# Editing an antibody Fv against a bacterial carboxymuconolactone decarboxylase family protein

The starting design was an antibody Fv seated on a loop and neighbouring helices of a bacterial carboxymuconolactone decarboxylase family protein. All structures and binding effects described here were computed, not measured.

Target: MPNHPRVDAERYAEGVAKYREIYGPDLPLAEHGSSDFFDLMMGHLFGEVWTGEALPVATRRLLVMGVLAAQHEFDTLGIQFSNALRTGELTTDQVREVVIQLIPYVGYPSSGSLFRVSETAIANHGAVK

Starting design: VH: EVQLVQSGAEVKKPGSSVKVSCKASGGTFSSYYYSWVRQAPGQGLEWMGGILRYFDVINYAQKFQGRVTITADESTSTAYMELSSLRSEDTAVYYCARRDFFQPGIFFDSWGQGTLVTVSS VL: NFMLTQPHSVSESPGKTVTISCTRSSGDISKLYVYWYQQRPGSAPTTVIYRDKDRPSGVPDRFSGSIDSSSNSASLTISGLKTEDEADYYCQSIDESNTQYVFGGGTKLTVL

A model of the two together, with the target as the first chain:
């Protein structure tokens, strides 16, 4: 029998809807079936993992922020700060508290990057009315 | 300051191909969406497609599907657009533009200076 | 697939206010961001509004964007009109699958 697409259309659509909730509605997406990487990301990560009901999105984002900080993925961490502010998951004071919590776990030499990406997200959020 | 610098004007014969480059400075190249937009003389803007390396996304406008190829080289911070099977109607200024979808706010979209492609026999 | 319809031209006197409309033919305009571009003759376009209503740094606050869900349209409003505002203006949005950007047909603004 011929293989089905790596991710079926219903699961892909569920992933897209969750992705839009997490990252906003305007990021261009690959056509379904045009990229195995993108299909797996939509179908599995966003369609199965992020759709779980045991933890809310806000809690899942905080967990991801901790992982990103530990991996020194500060540009991606900045994306999470910006989206947490957009959705109201975090206030500006709470973003700064997340930074404070993470400093001892990333170390002071890397904390400059952590500070920079968080304050950039705060500044960008304040510019949006 | 963010700048997009495009390759120079080209004169092409019908049936040939053109490849326009767009070299970016500033920011992390892979995190920006690079669009290609053309404008025929006296006409409006027409979106051709775009690329985002961060998620390996490539989009082509349906009108150009099969004739346009969009690529990017992270090592040189350069996006490319190639249009094949050129016709006289493809005479236009071709723009690249980039947008930061991940950290919007005070950051701008940037546009290249445009590349005139003239298709004539 | 959808279209963005703009008036072909608008004109107004210096110091006055002009509004340029952008009507989406299908899909809900309030669920997908609208972008606005200014293009002066002989120049590349520049962004004057992104994400419906936000201004890039350097764009004066007399430029504003709005969405009207009831008419499925976006508007660019330019108050305190100046002669340097004379340009072509384009709206842009994406389709509901997030794979196809579409420009409006463009509006020539004349400042008389």
């Amino acid at each position: 029998m011929p293989n089905h697409p790596r991710v079926d259309a219903e699961r892909y659509a569920e992933g897209v809807a969750k992705y839009r909730e997490i990252y906003g509605p305007d990021l261009p997406l690959a056509e379904h079936g045009s990229s195995d990487f993108f299909d797996l990301m939509m179908g599995h990560l966003f369609g199965e993992v992020w759709t779980g009901e045991a933890l809310p999105v806000a809690t899942r984002r905080l967990l991801v922020m901790g992982v990103l900080a530990a991996q020194h993925e500060f540009d991606t961490l900045g994306i999470q700060f910006s989206n947490a502010l957009r959705t109201g998951e975090l206030t500006t004071d709470q973003v700064r508290e997340v930074v404070i919590q993470l400093i001892p776990y990333v170390g002071y030499p890397s904390s400059g990057s952590l500070f920079r990406v968080s304050e950039t997200a705060i500044a960008n959020h304040g510019a949006v009315k | 300051e963010v700048q997009l610098v495009q390759s120079g004007a080209e004169v092409k014969k019908p049936g040939s191909s053109v490849k326009v480059s767009c070299k970016a400075s500033g920011g992390t190249f892979s995190s920006y969406y690079y669009s290609w937009v053309r404008q025929a003389p006296g006409q409006g803007l027409e979106w051709m497609g775009g690329i985002l390396r961060y998620f390996d996304v490539i989009n082509y406008a349906q009108k150009f599907q099969g004739r346009v190829t969009i690529t990017a080289d992270e090592s040189t911070s350069t996006a490319y657009m190639e249009l094949s099977s050129l016709r006289s109607e493809d005479t236009a200024v071709y723009y690249c533009a980039r947008r930061d979808f991940f950290q919007p706010g005070i950051f701008f979209d940037s546009w290249g200076q445009g590349t005139l492609v003239t298709v004539s026999s | 697939n959808f279209m963005l319809t703009q008036p072909h031209s608008v004109s107004e006197s210096p110091g006055k206010t002009v509004t340029i409309s952008c009507t989406r033919s299908s899909g809900d305009i309030s669920k997908l961001y609208v972008y606005w571009y200014q293009q002066r003759p002989g120049s590349a376009p520049t962004t004057v509004i992104y994400r419906d209503k936000d201004r890039p740094s350097g764009v004066p606050d007399r430029f504003s964007g709005s969405i009207d869900s009831s008419s499925n349209s976006a508007s660019l409003t330019i108050s305190g009109l100046k002669t340097e505002d004379e340009a072509d203006y384009y709206c842009q949005s994406i389709d509901e699958s997030n794979t196809q950007y579409v420009f409006g047909g463009g509006t020539k603004l004349t400042v008389l």

Binder residues carry H: (heavy chain) or L: (light chain), and target residues have no prefix. Numbering is sequential along each chain.

The target loop from P25 to E31 lay against both chains. H:Y33 and H:F101 rested on P28, while D26 formed a salt bridge with L:R51 and a hydrogen bond with L:Y35. L:N98 hydrogen-bonded to the loop backbone and R20. On the helices, H:F55 and H:V57 met F38, and H:F102 met I79.

Each step was built on and compared with the reference, the best design so far.

## Step 1: L:R55V and L:E96D

In the L:R55V and L:E96D variant, predicted binding was stronger than in the starting design. In CDR-L2, L:R55 had lacked a stable partner, whereas valine packed against K129. In CDR-L3, the shorter L:D96 kept the backbone hydrogen bond to R20. Replacing a positive charge near a lysine may have helped, but neither edit was tested alone. Both were carried forward.

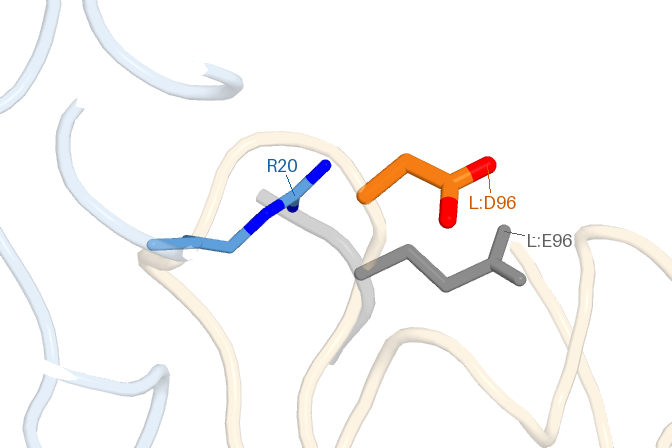
L:E96D is shown with target R20, the old side chain in gray, the new in orange and the target in blue. Only one of the repeated predictions is pictured each time, with dashes for its possible hydrogen bonds; some don't hold up in repeat predictions, and the text doesn't count them.

## Step 2: H:P104R

Once H:P104R was made, the binder was predicted to grip more loosely than the reference. This CDR-H3 proline had rested on S82. Arginine instead made a backbone hydrogen bond to N124, while H:Q103 lost its bond to N124 and H:F102 left D75. Proline's rigid ring may have kept these neighbours in place, and it was retained.

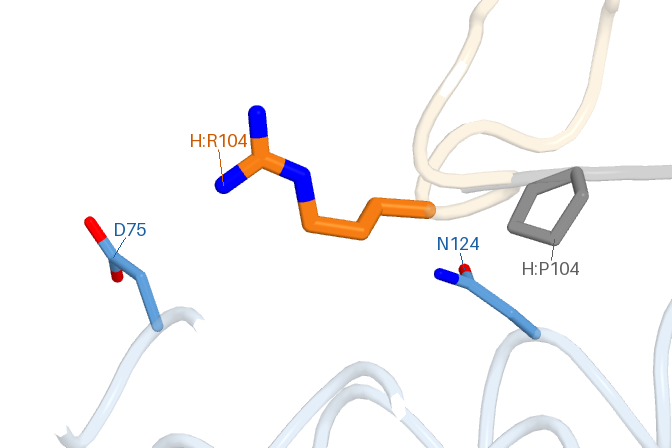
H:P104R is shown with target D75 and N124, the old binder overlaid on the new pose.

## Step 3: L:T99F

The L:T99F variant engaged the target less strongly than the reference in the prediction. The CDR-L3 threonine had packed against E31 and hydrogen-bonded to it. Phenylalanine, lacking a hydroxyl, lay on P28 instead. The binder shifted, and L:D96 lost its bond to R20. The edit was dropped.

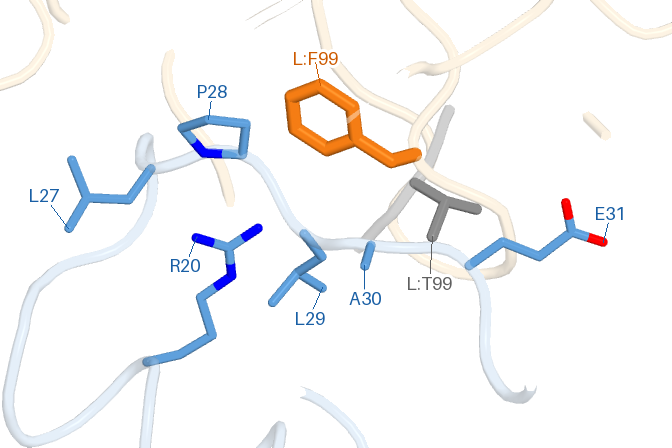
L:T99F is shown with target R20 and L27 through E31.

## Step 4: H:F55E and L:L32Q

With H:F55E and L:L32Q, modelled binding was weaker than in the reference. H:F55 in CDR-H2 had packed against F38, and L:L32 in CDR-L1 against R20 and P25. Both polar replacements only grazed those partners. Glutamate is a poor match for an aromatic surface, although the loss could not be assigned to either edit. Neither was kept.

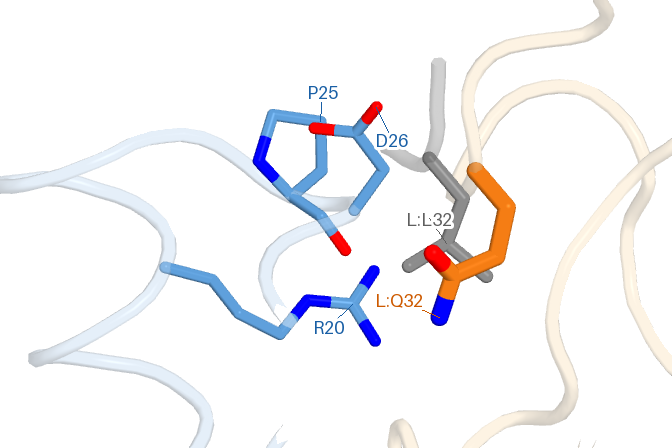
L:L32Q is shown with target R20, P25 and D26.

## Step 5: L:T99Y

After L:T99Y, the computed grip was looser than that of the reference. Tyrosine gave up E31 for L29 and A30. The binder again shifted, losing hydrogen bonds from L:D96 to R20 and from L:N98 to L27. A hydroxyl on a long ring apparently could not replace threonine's compact one, so threonine stayed.

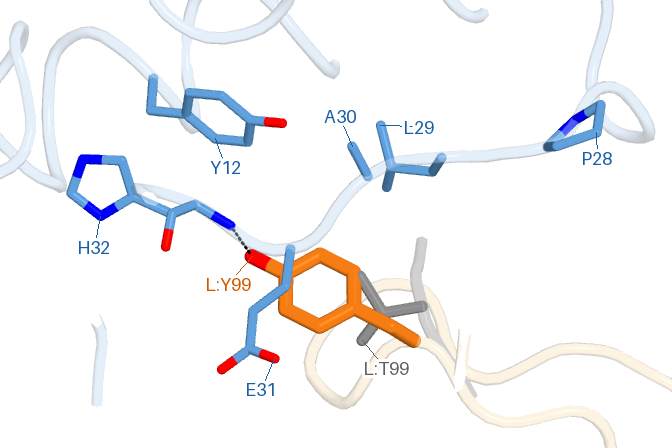
L:T99Y is shown with target Y12 and P28 through H32.

## Step 6: H:Y33F and L:K31R

The H:Y33F and L:K31R variant was predicted to engage less strongly than the reference. In CDR-H1, phenylalanine kept P28 but lost L27. In CDR-L1, arginine merely brushed P25, as lysine had. L:Y101 also lost its packing on P28 and its hydrogen bond to the D26 backbone. The missing hydroxyl may have unsettled this cluster, though the edits were not separated. Both were discarded.

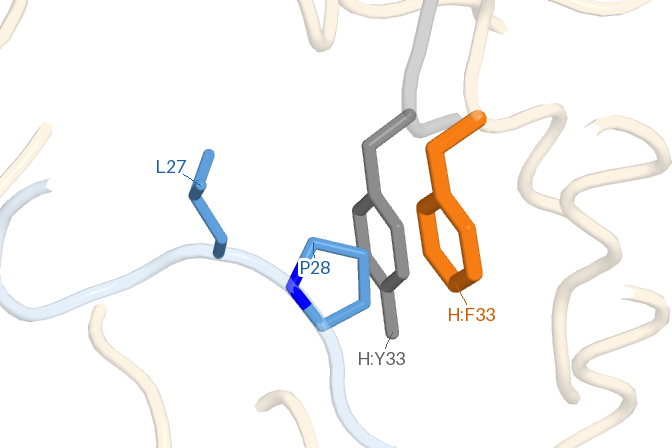
H:Y33F is shown with target L27 and P28.

## Step 7: L:L32G

In the L:L32G variant, predicted binding was stronger than in the reference. Glycine surrendered most of leucine's contact with R20 and P25. However, L:I94 now packed against P25, H:V57 reached L29, and the L:K31 backbone bonded to R20 as L:D96 let go. Removing the side chain probably let its neighbours settle closer. This variant became the reference.

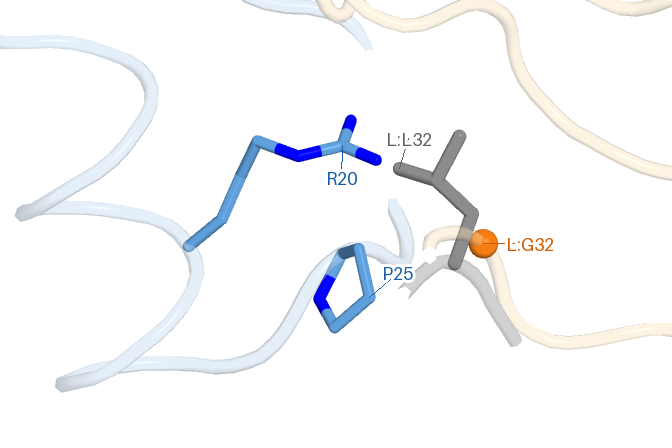
L:L32G is shown with target R20 and P25.

## Step 8: H:G105I

Once H:G105I was made, the binder was expected to grip about as tightly as the reference. Isoleucine in CDR-H3 packed against V128, which glycine had scarcely reached. Elsewhere L:Y35 gained packing on D26, while L:I94 lost P25. Gains and losses may have cancelled, and the reference stood.

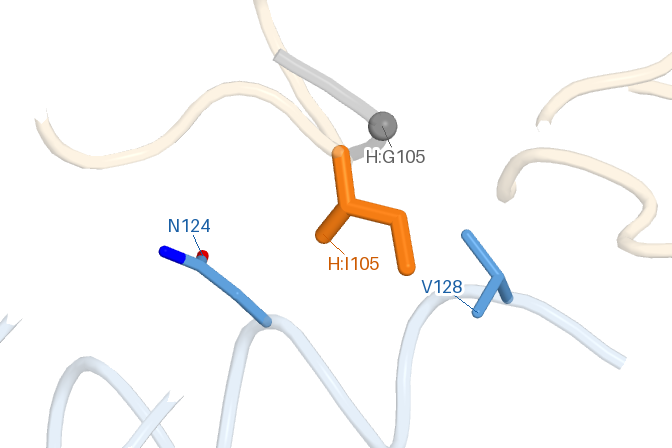
H:G105I is shown with target N124 and V128.

## Step 9: H:I106Y and L:I94V

The H:I106Y and L:I94V variant engaged about as strongly as the reference in the model. Tyrosine in CDR-H3 kept N124 and extended to V128. In CDR-L3, the smaller valine lost isoleucine's packing on P25, L27 and P28. Added contact in one place perhaps offset the loss in the other. Neither edit was adopted.

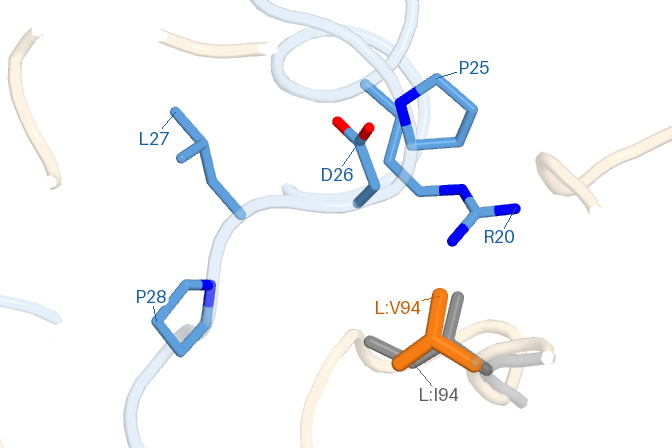
L:I94V is shown with target R20 and P25 through P28.

## Step 10: H:Q103S

With H:Q103S, computed binding was about as strong as in the reference. The CDR-H3 glutamine had hydrogen-bonded to N124, whereas the shorter serine found no lasting partner. That bond seemingly contributed little, as is common where water competes for polar groups. Glutamine remained.

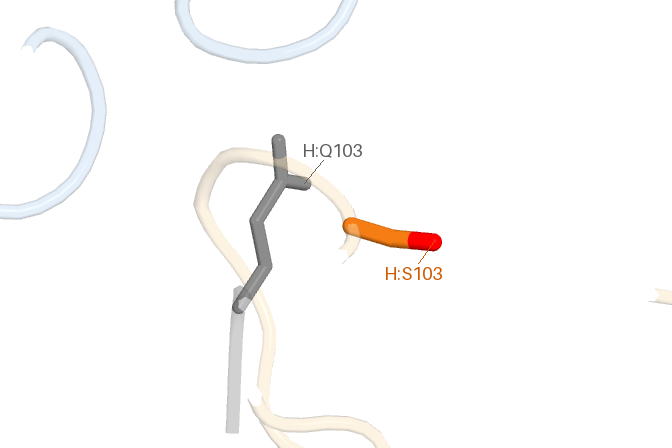
H:Q103S is shown with the old binder overlaid on the new pose and no target residue near enough to draw.

## Step 11: H:F101H and L:G32K

After H:F101H and L:G32K, the predicted grip was far looser than that of the reference. Histidine in CDR-H3 still touched L27, but offered it a more polar ring. Lysine in CDR-L1 hydrogen-bonded to the P25 backbone, yet brought positive charge close to R20, which lost its bond to L:K31. Charge repulsion, poorer hydrophobic contact or both could have been responsible. The pair was dropped.

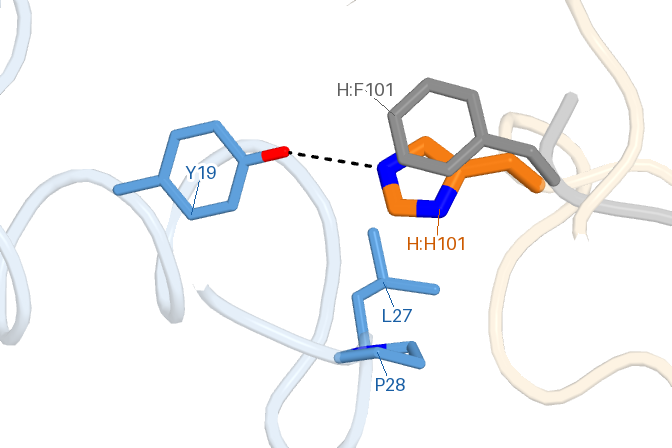
H:F101H is shown with target Y19, L27 and P28.

## Step 12: L:T99H

The L:T99H variant was modelled as engaging less strongly than the reference. Histidine lost E31 and only skimmed P28 and L29, while the L:K31 and L:D95 backbones released R20. Every ring tried here had forfeited E31, suggesting that the site suited a small hydrogen-bond donor. Threonine was kept.

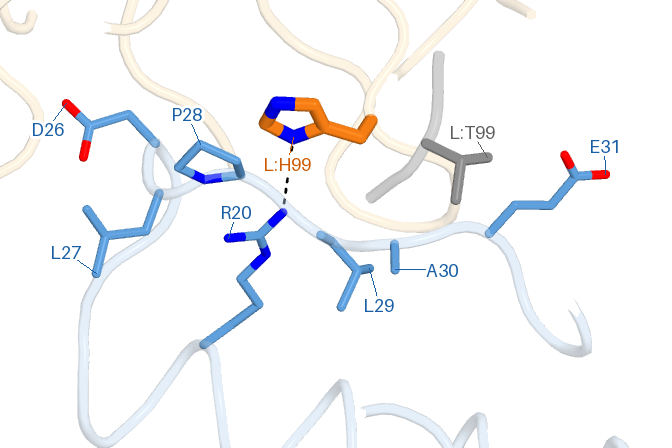
L:T99H is shown with target R20 and D26 through E31.

## Step 13: H:S31Y and H:G105I

In the H:S31Y and H:G105I variant, predicted binding was stronger than in the reference. The CDR-H1 serine had made no consistent contact, but tyrosine reached far enough to hydrogen-bond to D75. H:I105 packed against N124 this time, rather than V128. Since H:G105I alone had been neutral, the gain probably came from tyrosine or from the combination. Both edits entered the reference.

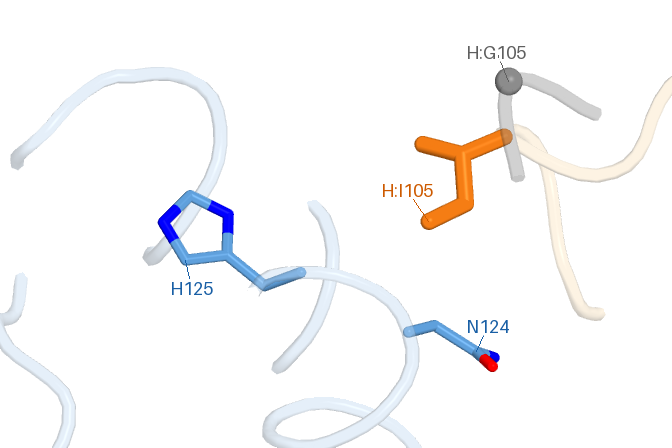
H:G105I is shown with target N124 and H125.

## Step 14: L:R51N

Once L:R51N was made, the binder was predicted to grip far more loosely than the reference. The CDR-L2 arginine had formed a salt bridge with D26, which the short, neutral asparagine hardly reached. That bridge appeared to outweigh any repulsion between L:R51 and nearby R86. Arginine stayed.

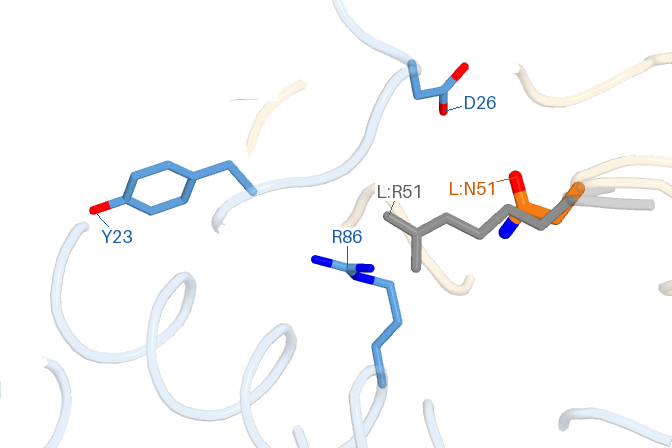
L:R51N is shown with target Y23, D26 and R86.

## Step 15: L:Y33K

The L:Y33K variant engaged far less strongly than the reference in the prediction. The CDR-L1 tyrosine had lain against P25, D26 and R86, and lysine retained only P25 and D26. A flexible, positive chain probably substituted poorly for a broad ring between a proline and an arginine. The edit was discarded.

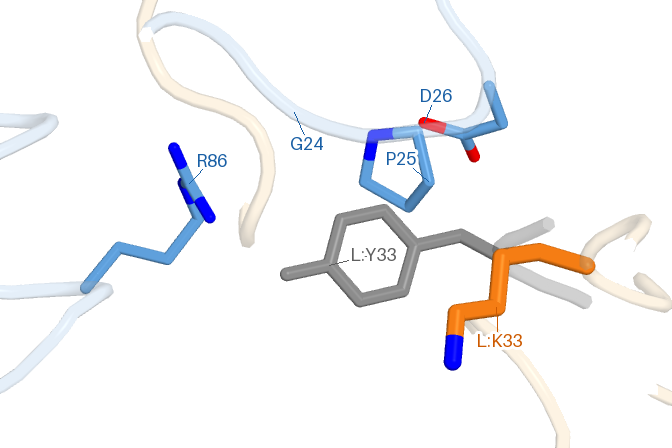
L:Y33K is shown with target G24, P25, D26 and R86.

## The final design and what the target wants

The best design came from step 13 and was predicted to bind far better than the start. It carried H:S31Y, H:G105I, L:L32G, L:R55V and L:E96D, and its interface was modelled with moderate confidence.

Final design: VH: EVQLVQSGAEVKKPGSSVKVSCKASGGTFSYYYYSWVRQAPGQGLEWMGGILRYFDVINYAQKFQGRVTITADESTSTAYMELSSLRSEDTAVYYCARRDFFQPIIFFDSWGQGTLVTVSS VL: NFMLTQPHSVSESPGKTVTISCTRSSGDISKGYVYWYQQRPGSAPTTVIYRDKDVPSGVPDRFSGSIDSSSNSASLTISGLKTEDEADYYCQSIDDSNTQYVFGGGTKLTVL

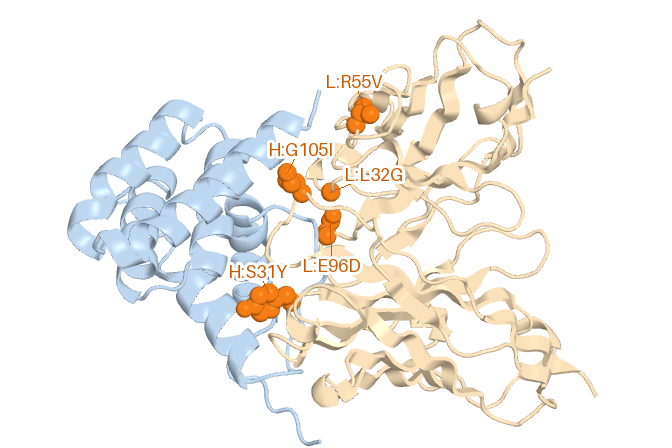
The final complex is shown with the target in pale blue, the binder in pale orange and the changed side chains as orange spheres.

The predictions favored a close fit to the target loop from P25 to E31. The clearest preferences were arginine at L:51 to pair with D26, tyrosine at L:33 to cover P25, D26 and R86, and compact threonine at L:99 to bond with E31. Glycine was favored at L:32, and proline at H:104 against S82.

Paired edits gave weaker support for tyrosine at H:31 near D75, tyrosine at H:33 on L27 and P28, and phenylalanines at H:55 and H:101 against F38 and L27, respectively. Positions H:103 and H:105 tolerated the changes tried.

The predictions argued against rings at L:99, losing the D26 salt bridge and, more tentatively, adding positive charge beside R20 or R86 or placing polar groups on the hydrophobic patches.